# Fitting a helical minibinder to a GRAM domain

The target is a GRAM domain-containing protein from Myxococcota, and the sequence used here may be just one domain of it.

Target sequence: MGFDAWWVPDVPLDDGEQVALEILANHTVSRWRAVGGKLALTDRRLRFRPNRVDRSLGGEVWSVPLDQIADVGRQPRTWNLFDGGLRTRLRVTTRDGAAHLFVVNRLGRVVDAIAAARGGLPV

The binder is an 84-residue helical minibinder.

Starting design: HEERFEKLLLEVAKEELSVKREELRKIKPGGGSPDAIEELEEDVFEMYNPLSSVVYNSSKPGEFRALFFDMDALLDILDELEEQ

In silico complex, binder last:
């Protein structure tokens, strides 16, 4: 409740872009850091934006179009407390083979929402 | 100066987590509402979200590590309740 001001860097949407889901997330950027912020799923992309504290510490926006997502799943716990590894994390694999990891609440819901937004695209 | 900020942050977070633990104790197995469980998860995660970078830069990493383990344990319980 008292931390809501930490989440309010608005990023403009494209014309006609619709937000399906917006949630708190921590984006793993190294084995020593998970950047806090929000993950937004739209009808066009999955986008992460850091909170104000993390942005001042060098946290960056991350964005991927939905058609560049090769897979969405779960990353098992690694028990590394620094990078978000105490939690089972969201894993987004992009078509270039890179894995992008996020700590989120309600992981199953998030996986399902991303899969639905991809529309069951053919291979 | 930074030490005073970190100490205050630790004290506030520990107290808030204690409050959330007591709220969880009042939820009976199978009797808790989905809204109450979701609210507790969001409250704990709102604390978790900015603290991950504080641990990275902290002069007192051991105390923040203990706090993270406590938050993780509470989130685990809440996740299990949601799955039931």

The site spans a strand face of the target (L24 to N26, R33 to G37, V103) and a short helix (V53, D54, L57). Beside them, loops carry the greasy L81, F82 and L86, the polar N105, and the arginines R77, R87 and R106. The binder meets this surface mainly with its second and third helices.

Each round makes one or two changes to the working design, the best binder so far. All structures and binding effects are model predictions, and experiments might tell a different story.

## The target's R87 loop and strand face

Problem: In round 1, how does L75Y alter the interaction between binder and target?

Solution: The predicted interaction is essentially unaltered. On the binder's third helix, tyrosine rests against the target's R87 just as leucine does. Nearby, the binder's D72 loses its salt bridge and backbone hydrogen bond to R87, and its Y48 leaves the target's V103. The larger ring finds no new partner, and L75 stays.

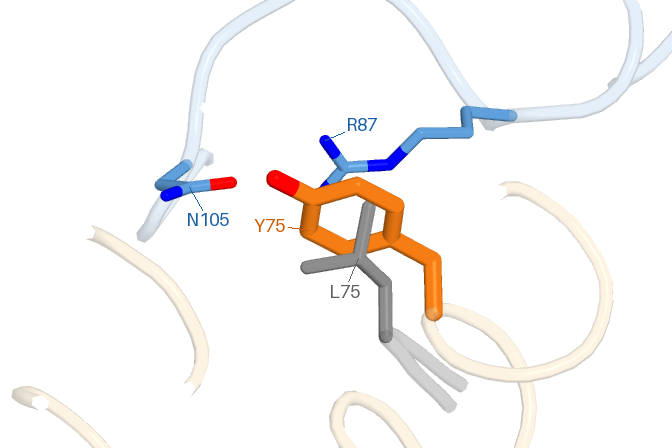
L75Y beside the target's R87 and N105, with the old side chain gray, the new one orange and target residues blue. In every panel, a dashed line is a polar contact in that particular model; the text goes by what most predictions agree on, which may be fewer bonds.

Problem: True or false: in round 2, N49H binds the target less tightly than the working design does.

Solution: True, predicted binding is far weaker. The binder's N49, on the second helix, lies against the target's L24 and G36 and hydrogen bonds to N26, N51 and the backbone of A25 and G37. Histidine yields no reliable pose. Its bulkier ring may be hard to seat so close to the target's backbone in this version of the binder. N49 stays.

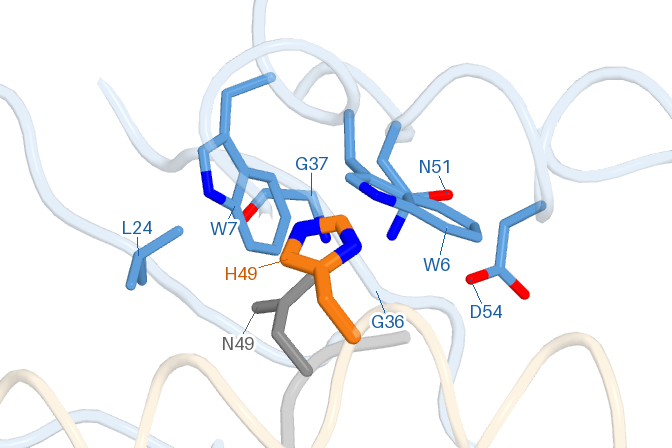
N49H overlaid on the earlier design's pose, near the target's L24, G36, G37 and N51.

Problem: What is the verdict on N49L in round 3: tighter, looser or the same?

Solution: Much looser, by prediction, and again the binder has no dependable placement. Leucine is close to asparagine in size, but its side chain cannot hydrogen bond. It would probably cover the target's backbone polar groups without giving them a partner. The change is dropped.

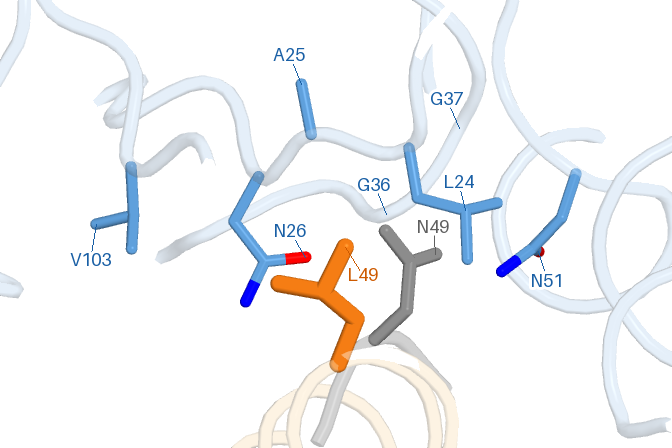
N49L among the target's L24, A25, N26, G37 and N51.

Problem: In round 4, what do E38V and E46L together do to the interaction?

Solution: The modelled interaction is greatly diminished, with no trustworthy pose. Both positions lie on the binder's second helix. E38 forms a salt bridge with the target's R106, while E46 leans on the target's L24 near the like-charged D4. Removing that repulsion sounds helpful, but valine gives up the salt bridge and suits helices poorly. Either change could be responsible, and neither is kept.

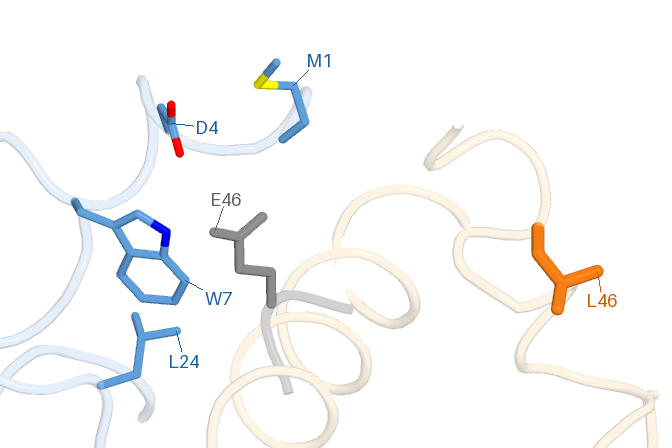
E46L overlaid on the earlier design's pose, near the target's D4, W7 and L24.

Problem: True or false: in round 5, N49H with D72N binds less tightly than the working design.

Solution: False, computed binding is roughly equal. The binder's H49 keeps the hydrogen bonds to the target's A25 and G37 backbone, though not those to the N26 and N51 side chains. On the third helix, N72 trades aspartate's salt bridges with the target's R77 and R87 for a neutral hydrogen bond to R87. Set against round 2, D72N appears to offset the cost of histidine, but the pair only draws level and is not adopted.

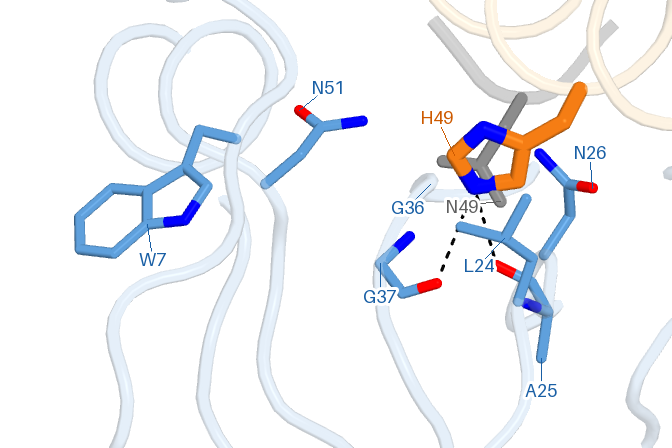
N49H with the target's L24, A25, N26, G36 and G37.

Problem: Does S52G in round 6 give tighter, looser or the same binding?

Solution: Far looser in the model, which cannot place the binder with confidence. The binder's S52 hydrogen bonds to the target's N26 and the backbone of A34. Glycine removes the hydroxyl and makes the second helix more flexible, and either effect could explain the loss. S52 stays.

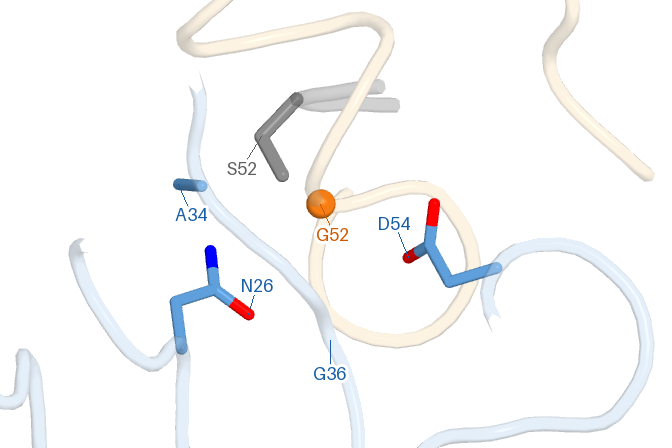
S52G near the target's N26, A34, G36 and D54.

## The target's arginines, N105 and neighboring strands

Problem: How does D72S alter the interaction in round 7?

Solution: The predicted interaction is enhanced. The binder gives up D72's salt bridges with the target's R77 and R87, and the small serine nestles against L86 and R87. The binder's D79 also gains a hydrogen bond to the target's R106 backbone. With the binder's D76 and D79 already serving these arginines, another acid may be surplus, and costly to strip of water beside a leucine. D72S joins the working design.

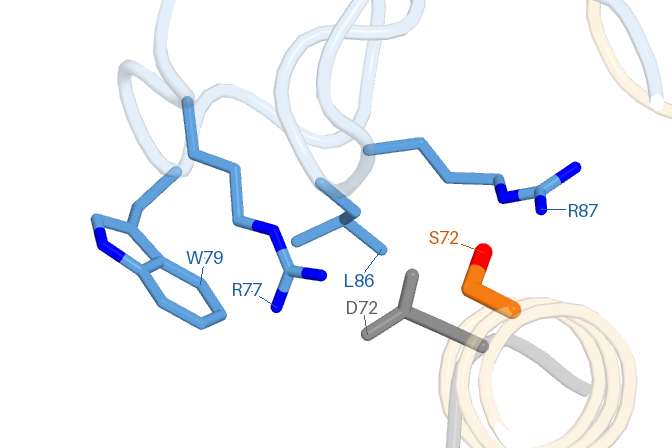
D72S beside the target's R77, W79, L86 and R87.

Problem: True or false: E41N in round 8 binds less tightly than the working design.

Solution: False, binding is expected to be about equal. The binder's E41, on the second helix, rests on the target's N105 and hydrogen bonds to it through the backbone. Asparagine keeps this arrangement and adds a side-chain hydrogen bond, which may be worth little where water competes for it. E41 stays.

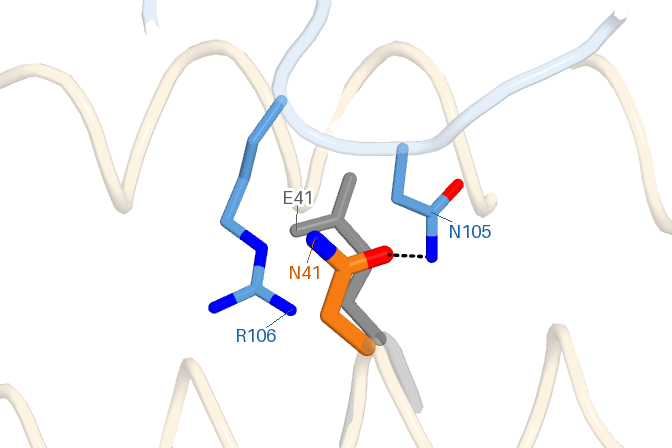
E41N next to the target's N105 and R106.

Problem: With S72 in place, is N49H in round 9 tighter, looser or the same?

Solution: Much looser, according to the prediction. The binder's H49 reaches the target's A25 and G37 backbone but lacks asparagine's side-chain bonds to N26 and N51. Its neighbors shift too: the binder's Y48 moves from the target's N26 to R87, S53 loses its bond to the target's R33, and the binder's F68 presses on the target's L81. Similar shifts are tolerated in round 5, so the contacts do not fully explain the drop. N49 stays.

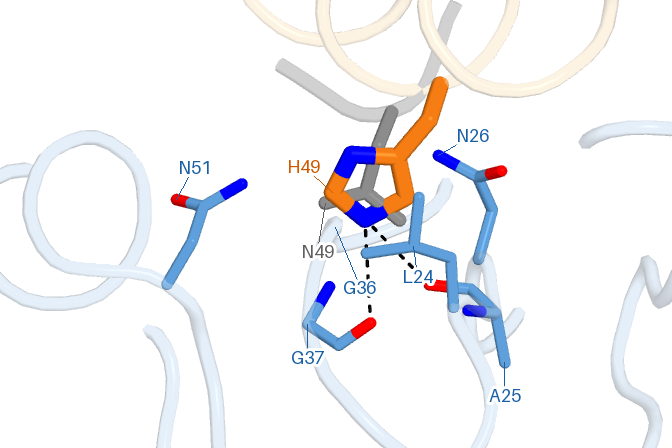
N49H against the target's A25, N26, G36, G37 and N51.

Problem: In round 10, what does L75H do to the interaction?

Solution: The computed interaction is sharply diminished, and no convincing pose emerges. The binder's L75 offers a nonpolar surface to the long side chain of the target's R87. A rigid, polar histidine is probably a poorer cushion. L75 remains.

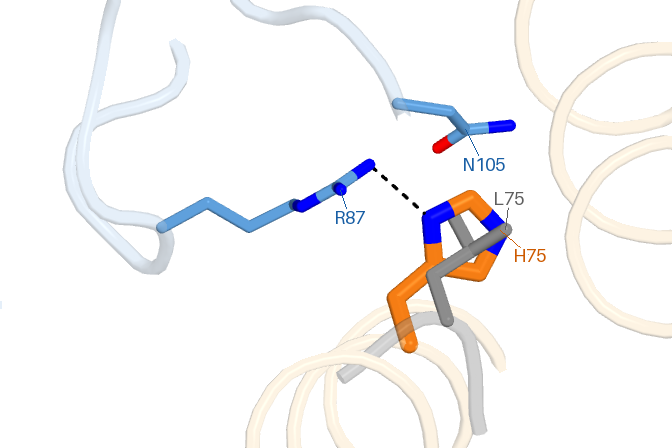
L75H near the target's R87 and N105.

## The rim and the target's greasy loop

Problem: True or false: E2R in round 11 binds less tightly than the working design.

Solution: False, the two are predicted to bind about equally. The binder's E2, on the first helix, has no lasting contact with the target, and arginine only grazes the target's L57. Reversing a charge this far out seems to matter little, and the change is not kept.

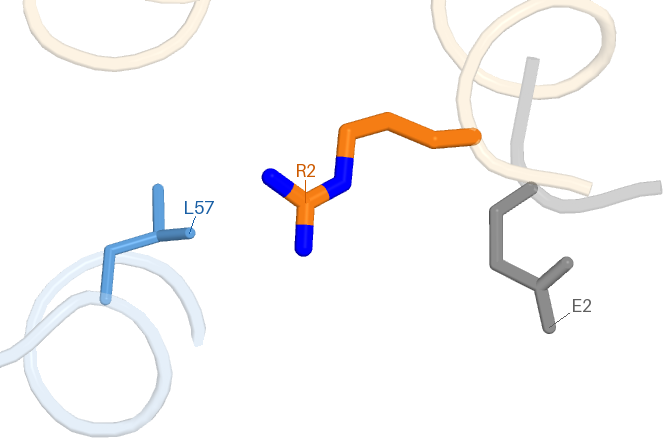
E2R and the target's L57.

Problem: What is the verdict on Y56N with F69Y in round 12: tighter, looser or the same?

Solution: About the same in the model. In a binder loop, Y56 lies against the target's W32, whereas asparagine hydrogen bonds to W32's backbone. On the third helix, F69 touches the target's L81 and L86, while tyrosine keeps only L86. Both changes may be neutral, or they may cancel. Neither is carried forward.

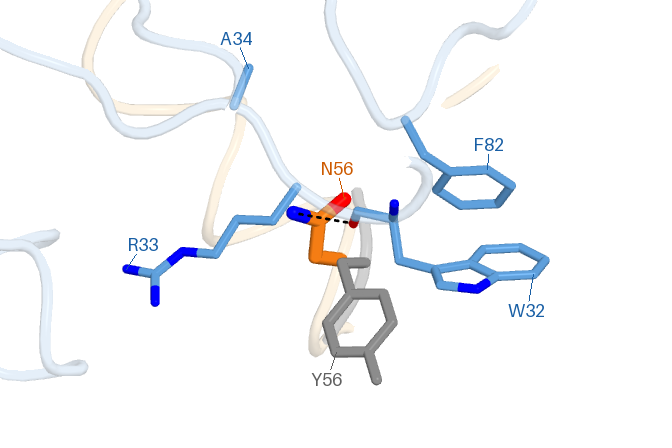
Y56N near the target's W32, R33, A34 and F82.

Problem: How do N49H and F68L together alter the interaction in round 13?

Solution: The modelled interaction is enhanced. The binder's H49 lies across the target's L24, A25, N26 and G36 and keeps the bonds to the A25 and G37 backbone. The binder's L68, like the phenylalanine before it, only brushes the target's L81 and L86, while its V55 gains contact with L81.

This variant differs from round 9 only by F68L, so leucine makes the difference when histidine is present. Perhaps the smaller side chain lets the helices settle around the ring. F68L is not tested alone, and both changes enter the working design.

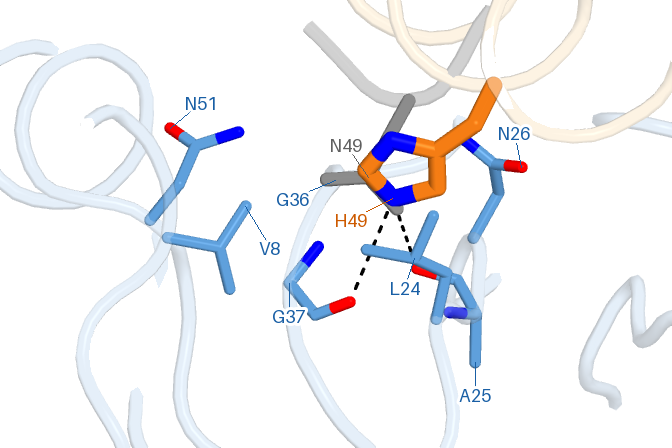
N49H beside the target's L24, A25, N26, G36 and G37.

## The target's flanking loops and short helix

Problem: True or false: E41K in round 14 binds less tightly than the working design.

Solution: True, predicted binding is weaker. The binder's K41 makes a backbone hydrogen bond to the target's N105 but no longer rests against it, and the binder's E82 loses its salt bridge with the target's R106. New contacts with the target's F3, W7 and D54 do not compensate. Since neutral asparagine is tolerated here, the likely trouble is a positive charge near R106. E41 stays.

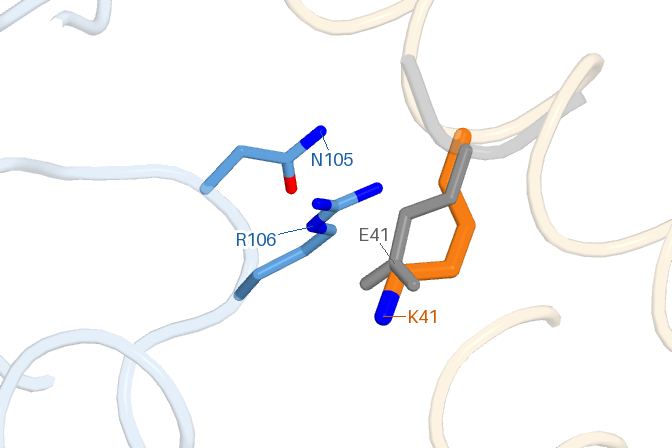
E41K beside the target's N105 and R106.

Problem: Is E41K with F69I in round 15 tighter, looser or the same?

Solution: Looser, by prediction. The binder's K41 behaves as before, and its E82 again loses the target's R106. The binder's F69 now spans the target's W79 and L86, while the shorter isoleucine reaches only L86. E41K is a setback by itself, so F69I cannot be singled out, though it brings no rescue. Both are dropped.

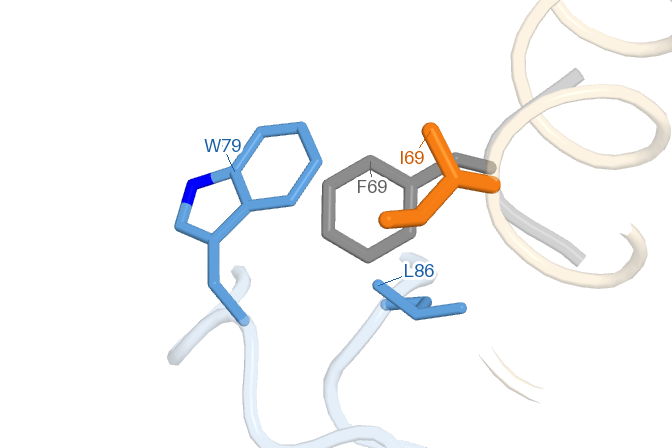
F69I near the target's W79 and L86.

Problem: What does V54Q do to the interaction in round 16?

Solution: The computed interaction is enhanced. The binder's V54, on the second helix, makes no steady contact, while glutamine just reaches the target's V53 and D54. So light a touch hardly explains the gain. Glutamine may also help by favoring a helix and tolerating water better than valine. V54Q joins the working design.

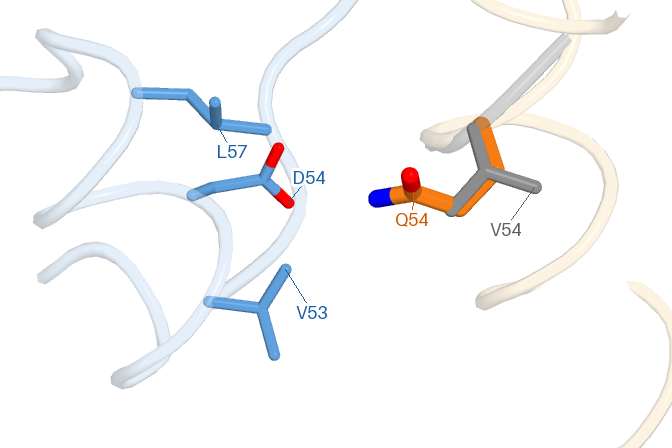
V54Q with the target's V53, D54 and L57.

Problem: True or false: in round 17, L75Y binds less tightly than the current working design.

Solution: True, predicted binding is far weaker, with no reliable pose. In round 1, tyrosine rests on the target's R87 at no apparent cost. Since then the binder has gained S72 and its Y48 has moved onto R87, which may leave less room for another ring. L75 stays.

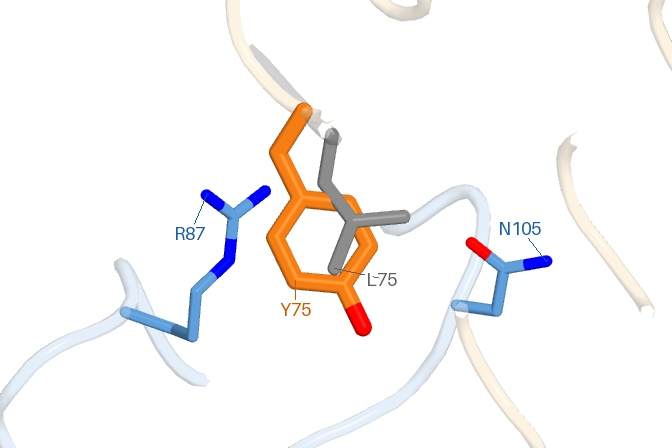
L75Y overlaid on the earlier design's pose, beside the target's R87 and N105.

## The whole interface

The best design is the one from round 16, carrying N49H, V54Q, F68L and D72S. It is predicted to bind far better than the starting design, with a confidently modelled interface.

Final design: HEERFEKLLLEVAKEELSVKREELRKIKPGGGSPDAIEELEEDVFEMYHPLSSQVYNSSKPGEFRALLFDMSALLDILDELEEQ

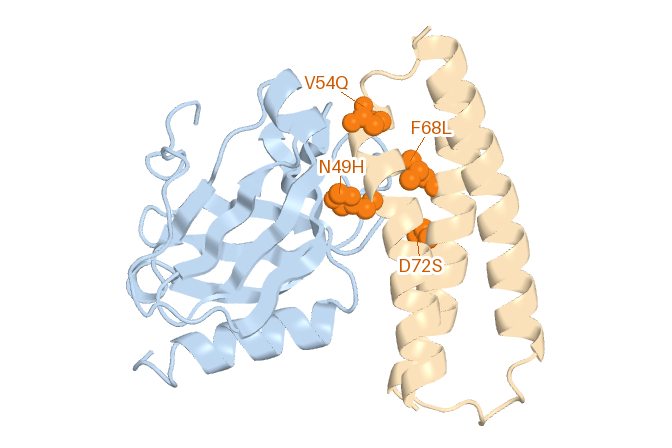
The final complex, with the target pale blue, the binder pale orange and side chains that differ from the start as orange spheres.

What does this target want? On its strand face, the predictions favor a side chain at binder position 49 that hydrogen bonds to the target's A25 and G37 backbone. Asparagine serves, and histidine comes out ahead only alongside L68 and S72. The binder's F45, never varied, covers the target's L24, V103 and V104.

Around the target's arginines, the predictions favor a small, neutral serine at binder position 72 and leucine at 75. Binder acids remain on either side, with D76 and D79 facing R87 and E38 and E82 facing R106. The binder's V55 and F69 cover the greasy loop, and glutamine at 54 suits the rim.

The predictions argue against leucine at binder position 49, glycine at 52, lysine at 41, rings at 75 in the later designs, and E38V paired with E46L. They also favor judging each change in its current surroundings, since the same side chain can fare very differently once other positions change.